# Fitting a nanobody to a liverwort globin

The target is a globin domain-containing protein from the liverwort order Marchantiales. The site is a mostly helical surface that mixes hydrophobic side chains with serines and charged residues.

Target sequence: MAASTFTKEQSQLVIESWQMVKKDSATHSVTFFAKIFEIAPGAKALFSFLKDSDIPFDKNPKLKAHALTVFRLTGDSACMLGEKGAIDALHPKLKELGKKHVGYGVIAAHFDVVKAALLSTIESLLPEDWPAEKKVATCGAWSQAYDELAGVMINEMQAIRDAEKAPAAEEAPEAPAAESKALP

Starting nanobody: ELQLVESGGGLVQAGGSLTVSCAASGFTISSFNMGWSRQAPGKERELVAAINVFGSTKYADTVKGRFTISRDNAKNTLYLQMNSLKPEDTAMYYCAALFFRGGFGSGLRNAYWGQGTQVTVSG

The two are predicted to dock like this:
């Protein structure tokens, strides 16, 4: 495992921006999911409670609760990465989450959509009067934080899939359909 | 330290081709929508090409079909291939990191810029 490149300066930017964002995390978590669905409209199919409902997703109580949980977990975990030993403390939970997402059929590409939506959400909430350099550095820090968190999950998912393929004969059955369950 | 450094500009004959590049340091271009703008003397800066984080591209009507934006994430470098150049393409070309609020339609207000590279089309 390579040494973390997440700097103290990056950690401070994540913490500063997260403090601003989490003041209304209920609202911003819905914005975050709206951006996911804008980027990948097919992602709505991952949520059975959206398929069975006629109400808009941003009014759906189950979506709102899930969005808040994912958003807060992501931001709080990103803020922890500047602390010595934090990634080690997060590893068991992140590996467990990775295992769950294999079961839902989630693939690495889904994390790219979530990452883009997260960065867009954070950027949209940064003060207009921040220097452009600070805005770029802040979004870069969030990108790095997300990659470290998601990387643990993705590596566990790949290890599980590799173990499942190891006993397979030369001509394995085609994998299940690509449509996947919700991401954390 | 954050930097965008353009290079590859120069003098080219009308109808010719030129590639300009932009090396980024201090941040990862794959995390941003990126773009190229240009400014001729006495004119406003205009965005001519943009590429989003997923690789989808947009172009100004004046360059569509002639210019191609691309990036190499491993080299952290953005490119603009310019073909069928016209004297009207003469300008300083600037690389930009476009914030998600920036780009076509949003103007150039929300961008982080490089220093530019001069392209001169004679002919």
């Amino acid at each position: 495992m390579a040494a973390s490149t997440f700097t103290k300066e990056q950690s401070q930017l994540v913490i500063e921006s997260w403090q601003m964002v989490k003041k209304d995390s209920a609202t911003h978590s819905v914005t975050f999911f709206a951006k996911i669905f804008e980027i990948a409209p097919g992602a709505k199919a991952l949520f059975s409670f959206l398929k069975d409902s006629d109400i808009p997703f941003d009014k759906n109580p189950k979506l709102k609760a899930h969005a808040l949980t994912v958003f807060r977990l992501t931001g709080d975990s990103a803020c922890m990465l500047g602390e010595k030993g934090a990634i080690d403390a997060l590893h068991p939970k992140l590996k467990e989450l990775g295992k769950k997402h294999v079961g839902y059929g989630v693939i690495a590409a889904h994390f790219d959509v979530v990452k883009a939506a997260l960065l867009s959400t954070i950027e949209s909430l940064l003060p207009e009067d921040w220097p452009a350099e600070k805005k770029v550095a802040t979004c870069g820090a969030w990108s790095q934080a997300y990659d470290e968190l998601a990387g643990v999950m993705i590596n566990e998912m790949q290890a599980i899939r590799d173990a499942e393929k190891a006993p397979a004969a030369e001509e394995a059955p085609e994998a299940p359909a690509a449509e996947s369950k919700a991401l954390p | 330290e954050l930097q965008l450094v353009e290079s590859g500009g120069g003098l080219v004959q009308a109808g010719g081709s030129l590639t300009v590049s932009c090396a980024a340091s201090g941040f990862t271009i794959s995390s941003f929508n990126m773009g190229w703008s240009r400014q001729a003397p006495g004119k406003e800066r205009e965005l001519v090409a943009a590429i989003n984080v997923f690789g989808s591209t947009k172009y100004a009507d004046t360059v569509k079909g002639r210019f191609t934006i691309s990036r190499d994430n491993a080299k952290n470098t953005l490119y603009l291939q310019m073909n069928s150049l016209k004297p009207e393409d003469t300008a300083m070309y600037y690389c930009a990191a476009l914030f998600f609020r920036g780009g076509f339609g949003s103007g150039l207000r929300n961008a982080y810029w490089g220093q530019g590279t001069q392209v001169t089309v004679s002919g």

All structures and outcomes here are computed predictions, plausible but untested by experiment. Numbering is sequential along each chain and follows no antibody scheme.

At the start, the binder's Leu2, Phe27, Phe32, Phe99 and Tyr112 gather around target Val136. Binder Arg101 pairs with target Glu123 and Glu128, while binder Phe54 reaches target Ile39 and Ala116. Each trial mutates the binding loops (CDR1, CDR2 and CDR3) of the current lead, meaning the best design so far, and is compared with it.

## CDR1 and CDR3 around target Val136

Problem 1: What happens when CDR1 changes phenylalanine 27 to leucine and phenylalanine 32 to tyrosine?

Solution: The variant comes out far behind in the prediction. Both original rings touch target Val136, and binder Phe32 also meets target Cys139. Shrinking one side chain and adding a hydroxyl to the other may spoil this nonpolar fit, but the variant cannot be placed reliably, so its contacts are unknown.

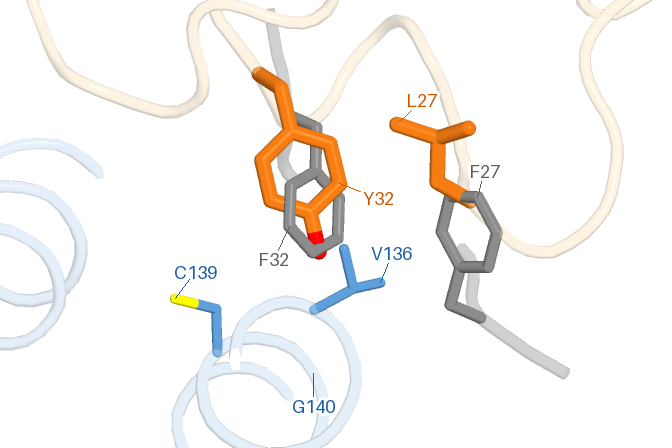
Phenylalanine 27 to leucine and phenylalanine 32 to tyrosine, with old side chains gray, new ones orange, and target Val136, Cys139 and Gly140 blue. Here and below, any dashes link polar atoms that lie close in one sampled model; the discussion ignores those that don't recur across predictions.

Problem 2: What if phenylalanine 32 to tyrosine is paired with asparagine 110 to aspartate in CDR3?

Solution: This is predicted to diminish binding sharply, leaving the binder's placement uncertain. Binder Asn110 only grazes target Glu128 and Lys135. Aspartate might repel that glutamate, or the tyrosine hydroxyl might sit poorly beside target Val136.

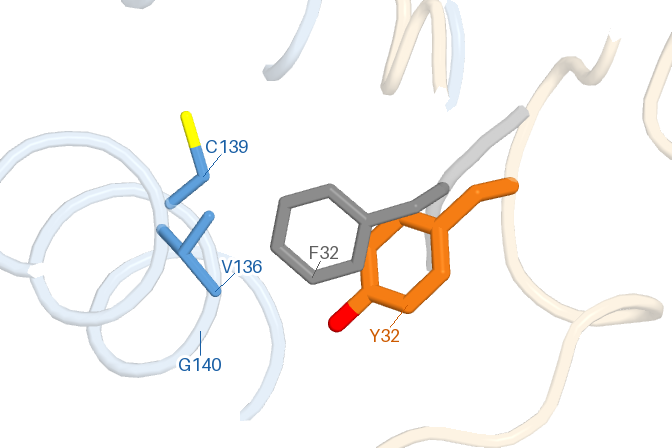
Phenylalanine 32 to tyrosine beside target Val136 and Cys139.

Problem 3: How do serine 31 to aspartate and phenylalanine 32 to tryptophan fare in CDR1?

Solution: They come out far behind in the prediction. In the current lead, Ser31 hydrogen-bonds to target Ser143. The variant has no dependable arrangement to inspect, though tryptophan may be too bulky for the space beside target Val136 and Cys139.

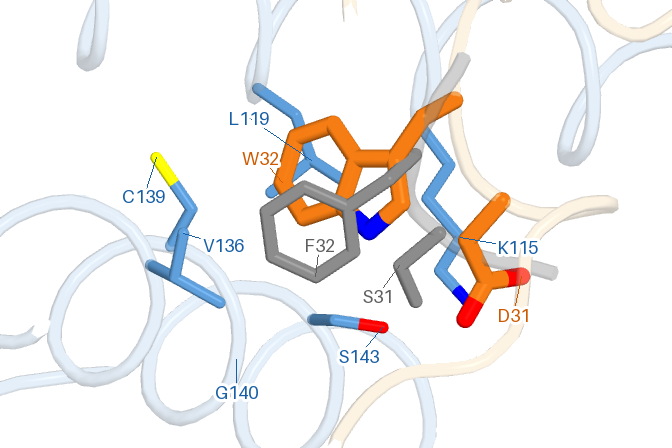
Serine 31 to aspartate and phenylalanine 32 to tryptophan near target Val136, Cys139 and Ser143.

Problem 4: What follows from phenylalanine 32 to methionine with phenylalanine 99 to asparagine in CDR3?

Solution: Predicted binding is greatly diminished. Binder Phe99 lies against target Glu123, Ala132, Lys135 and Val136, a span that small, polar asparagine probably cannot cover. Methionine keeps position 32 hydrophobic but lacks a flat ring. Neither replacement's contacts can be trusted.

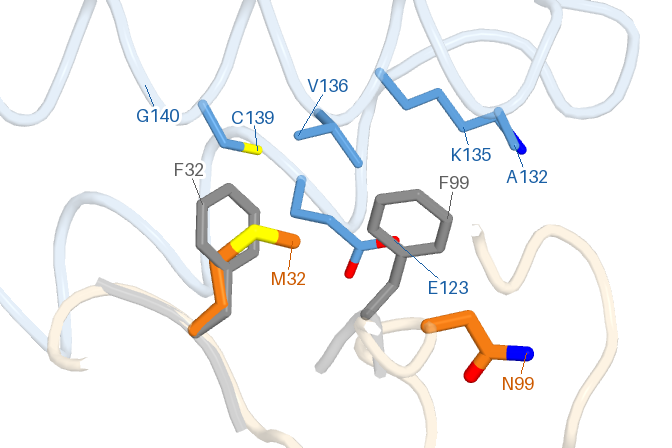
Phenylalanine 32 to methionine and phenylalanine 99 to asparagine, overlaid on the earlier pose near target Glu123, Lys135 and Val136.

Problem 5: What about phenylalanine 99 to isoleucine and phenylalanine 100 to threonine in CDR3?

Solution: The prediction puts this pair far behind, with no settled docking. Binder Phe100 originally rests on target Ser120 and makes a backbone hydrogen bond to target Glu123. Both replacements are smaller and branch near the backbone, which could reduce packing or reshape the loop.

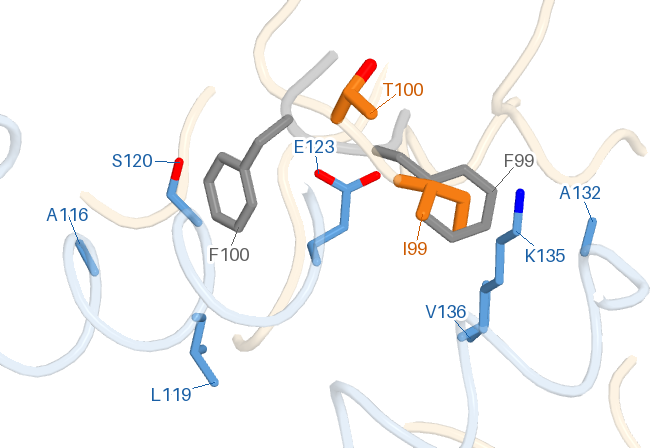
Phenylalanine 99 to isoleucine and phenylalanine 100 to threonine near target Ser120, Glu123 and Lys135.

## CDR2 and the neighboring CDR1 surface

Problem 6: What comes of phenylalanine 54 to alanine in CDR2, together with asparagine 110 to arginine?

Solution: These mutations are predicted to diminish binding severely. Binder Phe54 covers target Ile39, Asp112, Val113 and Ala116, likely too much surface for alanine's methyl group. Arginine also adds bulk and positive charge near target Lys135. The resulting interface is undetermined.

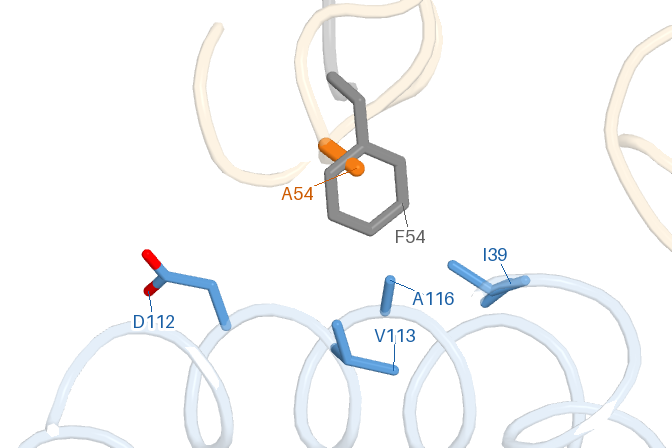
Phenylalanine 54 to alanine facing target Ile39, Val113 and Ala116.

Problem 7: How does CDR1 respond to serine 31 to tryptophan and phenylalanine 32 to tyrosine?

Solution: The design falls far behind in the prediction and finds no clear orientation. A large ring may not fit where serine bonds to target Ser143, and the added hydroxyl near target Val136 remains another suspect.

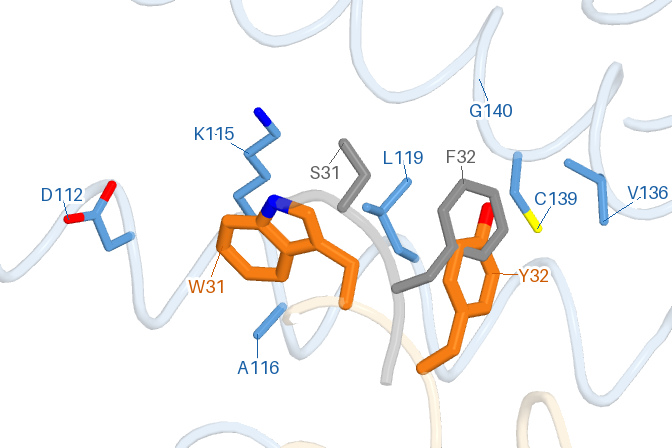
Serine 31 to tryptophan and phenylalanine 32 to tyrosine near target Lys115, Leu119 and Val136.

Problem 8: What do isoleucine 29 to valine and phenylalanine 32 to asparagine do in the same loop?

Solution: They strongly diminish predicted binding. Binder Ile29 has no lasting contact with the target, so losing the ring against target Val136 and Cys139 seems the likelier cause. Without a credible complex, however, a change in loop shape cannot be excluded.

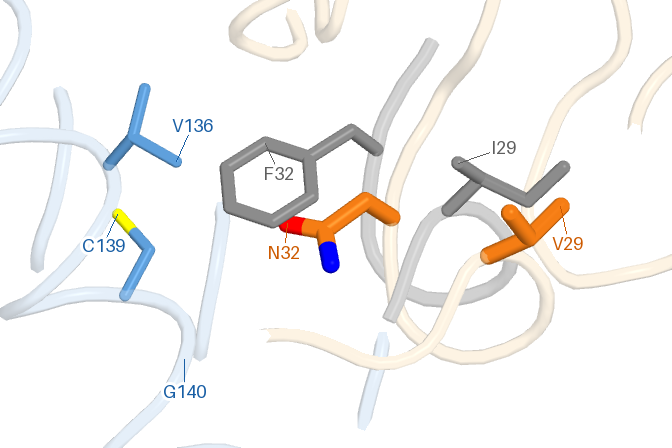
Isoleucine 29 to valine and phenylalanine 32 to asparagine, with target Val136 and Cys139.

## The surface from target Leu119 to Ser143

Problem 9: What is the effect of phenylalanine 99 to lysine and arginine 101 to tyrosine in CDR3?

Solution: In the prediction, this variant trails far behind. Binder Arg101 forms salt bridges with target Glu123 and Glu128 and leans on target Ser124. Tyrosine lacks that charge, while lysine supplies one at position 99 at the cost of a well-packed ring. Where either ends up is unclear.

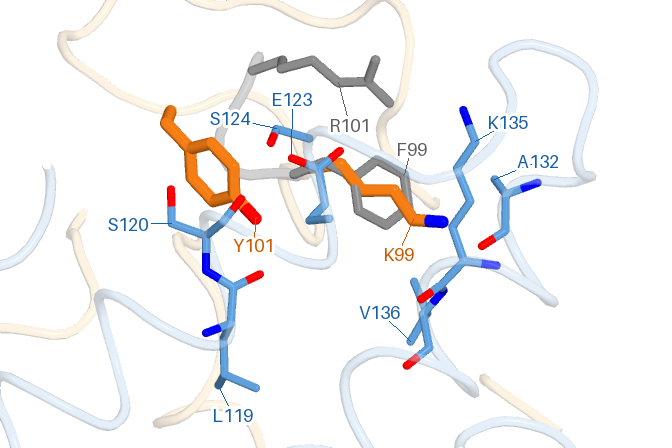
Phenylalanine 99 to lysine and arginine 101 to tyrosine, overlaid on the earlier pose near target Glu123, Ser124 and Lys135.

Problem 10: How does phenylalanine 27 to tryptophan combine with phenylalanine 100 to leucine?

Solution: Binding is predicted to diminish steeply, and no reliable fit emerges. The original rings touch target Val136 and Ser120, respectively. Both replacements remain hydrophobic, suggesting that shape matters in at least one of these places.

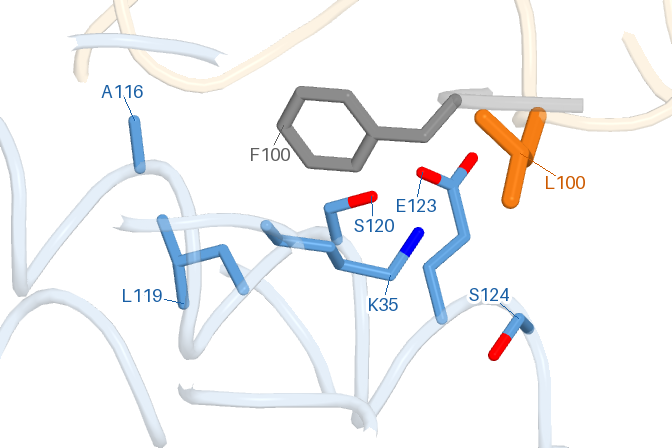
Phenylalanine 100 to leucine near target Ser120 and Glu123.

Problem 11: What happens with serine 31 to aspartate and, in CDR3, tyrosine 112 to phenylalanine?

Solution: The pair comes out far ahead in the prediction, and both mutations enter the current lead. Binder Asp31 keeps the hydrogen bond to target Ser143 and adds contact with target Leu119. Binder Phe112, lacking the hydroxyl, stays against target Glu133 and Val136 but leaves Ala132.

Elsewhere, binder Arg101 gains a hydrogen bond to the backbone of target Leu126 and rests against target Glu128, whose backbone now bonds to binder Asn110. Binder Phe54 loses target Val113, and binder Phe100 loses target Ser120. Better seating of CDR3 may explain the gain, but neither mutation can be credited alone. Aspartate's presence here also points to tryptophan as the likelier difficulty in trial 3.

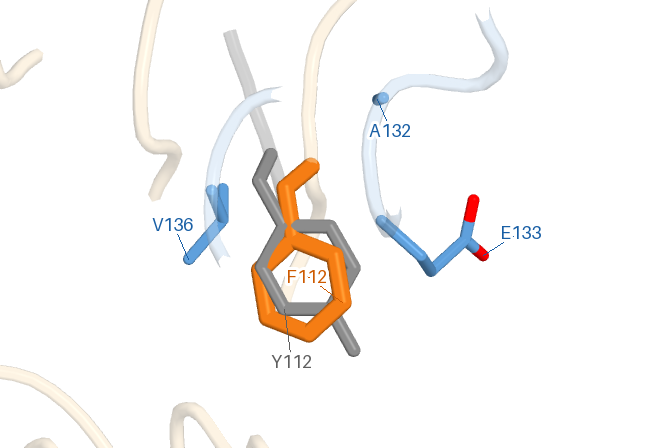
Tyrosine 112 to phenylalanine beside target Ala132, Glu133 and Val136.

Problem 12: What follows from asparagine 110 to arginine and phenylalanine 112 to isoleucine?

Solution: The variant lands far behind the current lead in the prediction, its position unresolved. In the lead, Asn110 hydrogen-bonds to the target backbone at Glu128, Trp130 and Ala132. Arginine may be too long to do likewise, and isoleucine may cover target Glu133 and Val136 less well than a ring.

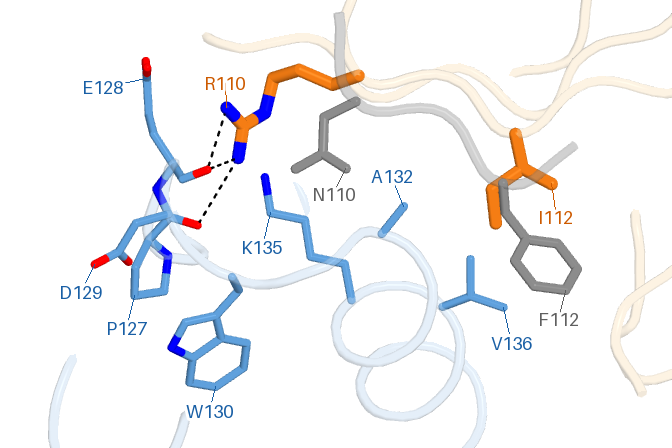
Asparagine 110 to arginine and phenylalanine 112 to isoleucine near target Glu128, Trp130 and Val136.

Problem 13: What if arginine 101 to leucine accompanies phenylalanine 112 to tyrosine?

Solution: This is predicted to diminish binding greatly. Leucine cannot reproduce arginine's salt bridge to target Glu123 or its hydrogen bonds to the target backbone at Glu123 and Leu126. Restoring the hydroxyl near target Glu133 may contribute too, but the modelled complex is too uncertain to tell.

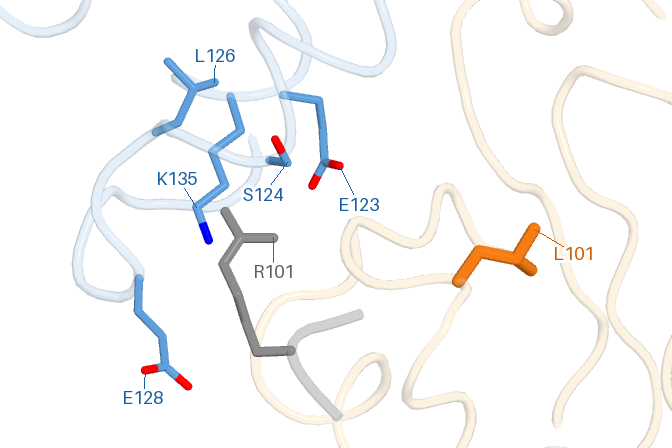
Arginine 101 to leucine, overlaid on the earlier pose beside target Glu123, Leu126 and Glu128.

Problem 14: How do phenylalanine 32 to aspartate and phenylalanine 112 to lysine fare?

Solution: They come out far behind in the prediction, without a definite binding geometry. Both rings touch target Val136, and burying charges there is probably costly, even though lysine could in principle pair with target Glu133.

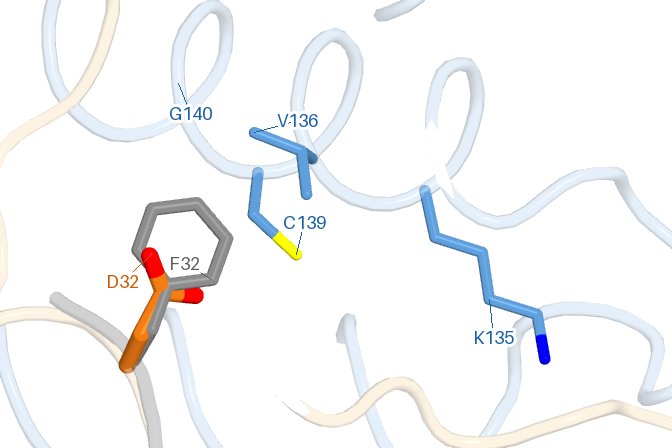
Phenylalanine 32 to aspartate, overlaid on the earlier pose near target Val136 and Cys139.

Problem 15: What about aspartate 31 to arginine, with arginine 109 to glycine in CDR3?

Solution: Predicted binding diminishes sharply, and the new contacts are uncertain. Binder Asp31 fits against target Leu119 and Ser143, where arginine could be crowded or repelled by target Lys115. Binder Arg109 merely brushes target Glu128, but glycine removes its charge and may loosen the loop.

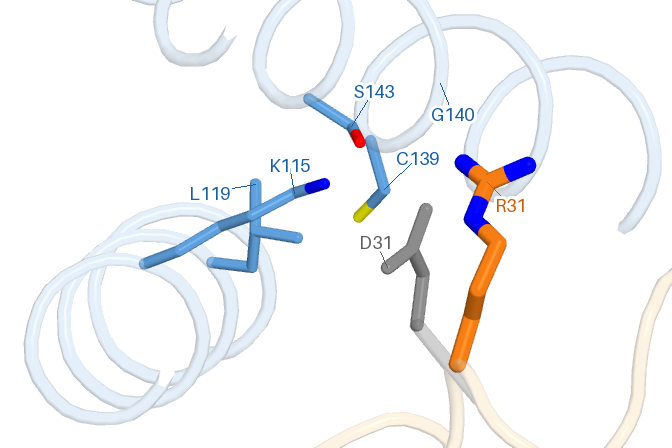
Aspartate 31 to arginine near target Lys115, Leu119 and Ser143.

## Across the site from target Ile39 to Val136

Problem 16: What comes of phenylalanine 54 to tryptophan in CDR2 and alanine 97 to isoleucine in CDR3?

Solution: Together they are predicted to boost binding, and both join the current lead. Binder Trp54 retains the contacts with target Ile39 and Ala116, while binder Ile97 presses against target Val136, which alanine scarcely reaches. Binder Val53 also gains contact with target Ala116.

In exchange, binder Phe99 leaves target Val136, and binder Asn110 loses its bonds to the target backbone at Trp130 and Ala132. Fuller hydrophobic packing plausibly outweighs these losses, though each mutation's share is unknown.

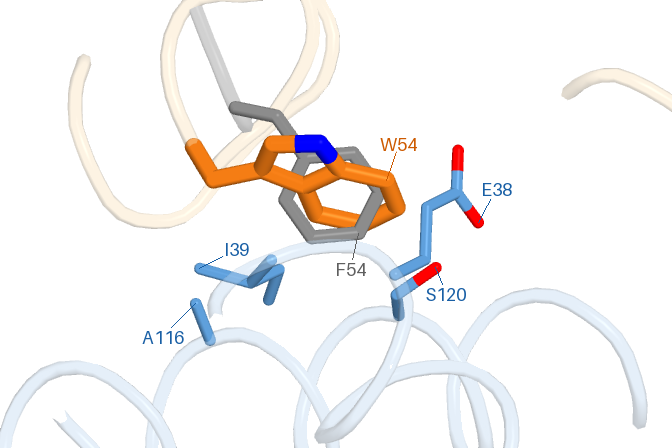
Phenylalanine 54 to tryptophan beside target Glu38, Ile39 and Ala116.

Problem 17: What do phenylalanine 32 to tyrosine and phenylalanine 99 to serine do to this lead?

Solution: They leave it far behind in the prediction, with no trustworthy placement. Serine removes the ring lying along target Glu123, Ala132 and Lys135, and tyrosine again brings a possibly unwelcome hydroxyl toward target Val136 and Cys139.

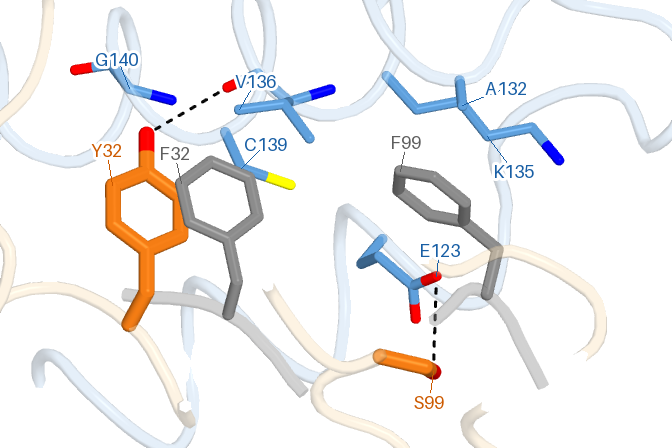
Phenylalanine 32 to tyrosine and phenylalanine 99 to serine near target Glu123, Lys135 and Cys139.

Problem 18: What is the effect of tryptophan 54 to tyrosine and arginine 101 to valine?

Solution: The pair is predicted to diminish binding substantially. Binder Tyr54 keeps target Ile39 but loses Ala116. Binder Val101 only skims target Glu128, giving up arginine's salt bridge and hydrogen bonds, and binder Asn110 loses its bond to that glutamate's backbone. The lost polar network may matter most, but the mutations are not tested separately.

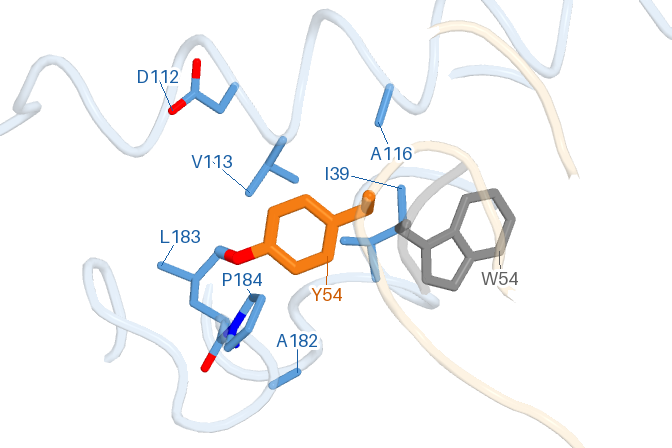
Tryptophan 54 to tyrosine near target Ile39, Val113 and Ala116.

## The whole interface

The best design comes from trial 16 and is far ahead of the start in the prediction, with a confidently modelled interface. It carries serine 31 to aspartate, phenylalanine 54 to tryptophan, alanine 97 to isoleucine and tyrosine 112 to phenylalanine.

Final nanobody: ELQLVESGGGLVQAGGSLTVSCAASGFTISDFNMGWSRQAPGKERELVAAINVWGSTKYADTVKGRFTISRDNAKNTLYLQMNSLKPEDTAMYYCAILFFRGGFGSGLRNAFWGQGTQVTVSG

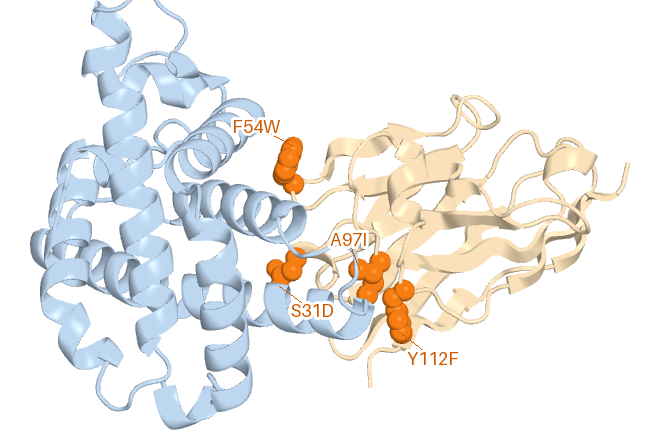
The final complex, with the target pale blue, the binder pale orange and side chains that differ from the start as orange spheres.

Because the mutations come in pairs, preferences at single positions remain inferences. The predictions favor a hydrophobic cluster around target Val136, formed by binder Leu2, Phe27, Phe32 and Ile97. Beside it they favor plain aromatic rings, with binder Phe99 along target Glu123, Ala132 and Lys135, and binder Phe112 against target Glu133. Target Ile39 and Ala116 appear to suit a large aromatic at binder position 54, supported by binder Val53.

Among polar contacts, the predictions favor a short acidic side chain at binder position 31, which in the final design bonds to target Ser143 and forms a salt bridge with target Lys115. They also favor binder Arg101, which engages target Glu123 and the Leu126 backbone despite the nearby positive charge of target Lys135, and binder Asn110, which bonds to the backbone of target Glu128.

The predictions argue against placing charges beside target Val136 or trading the interface rings for smaller side chains. Above all, they favor keeping binder Phe32, Phe99 and Arg101, since every variant that replaces one of them comes out far behind.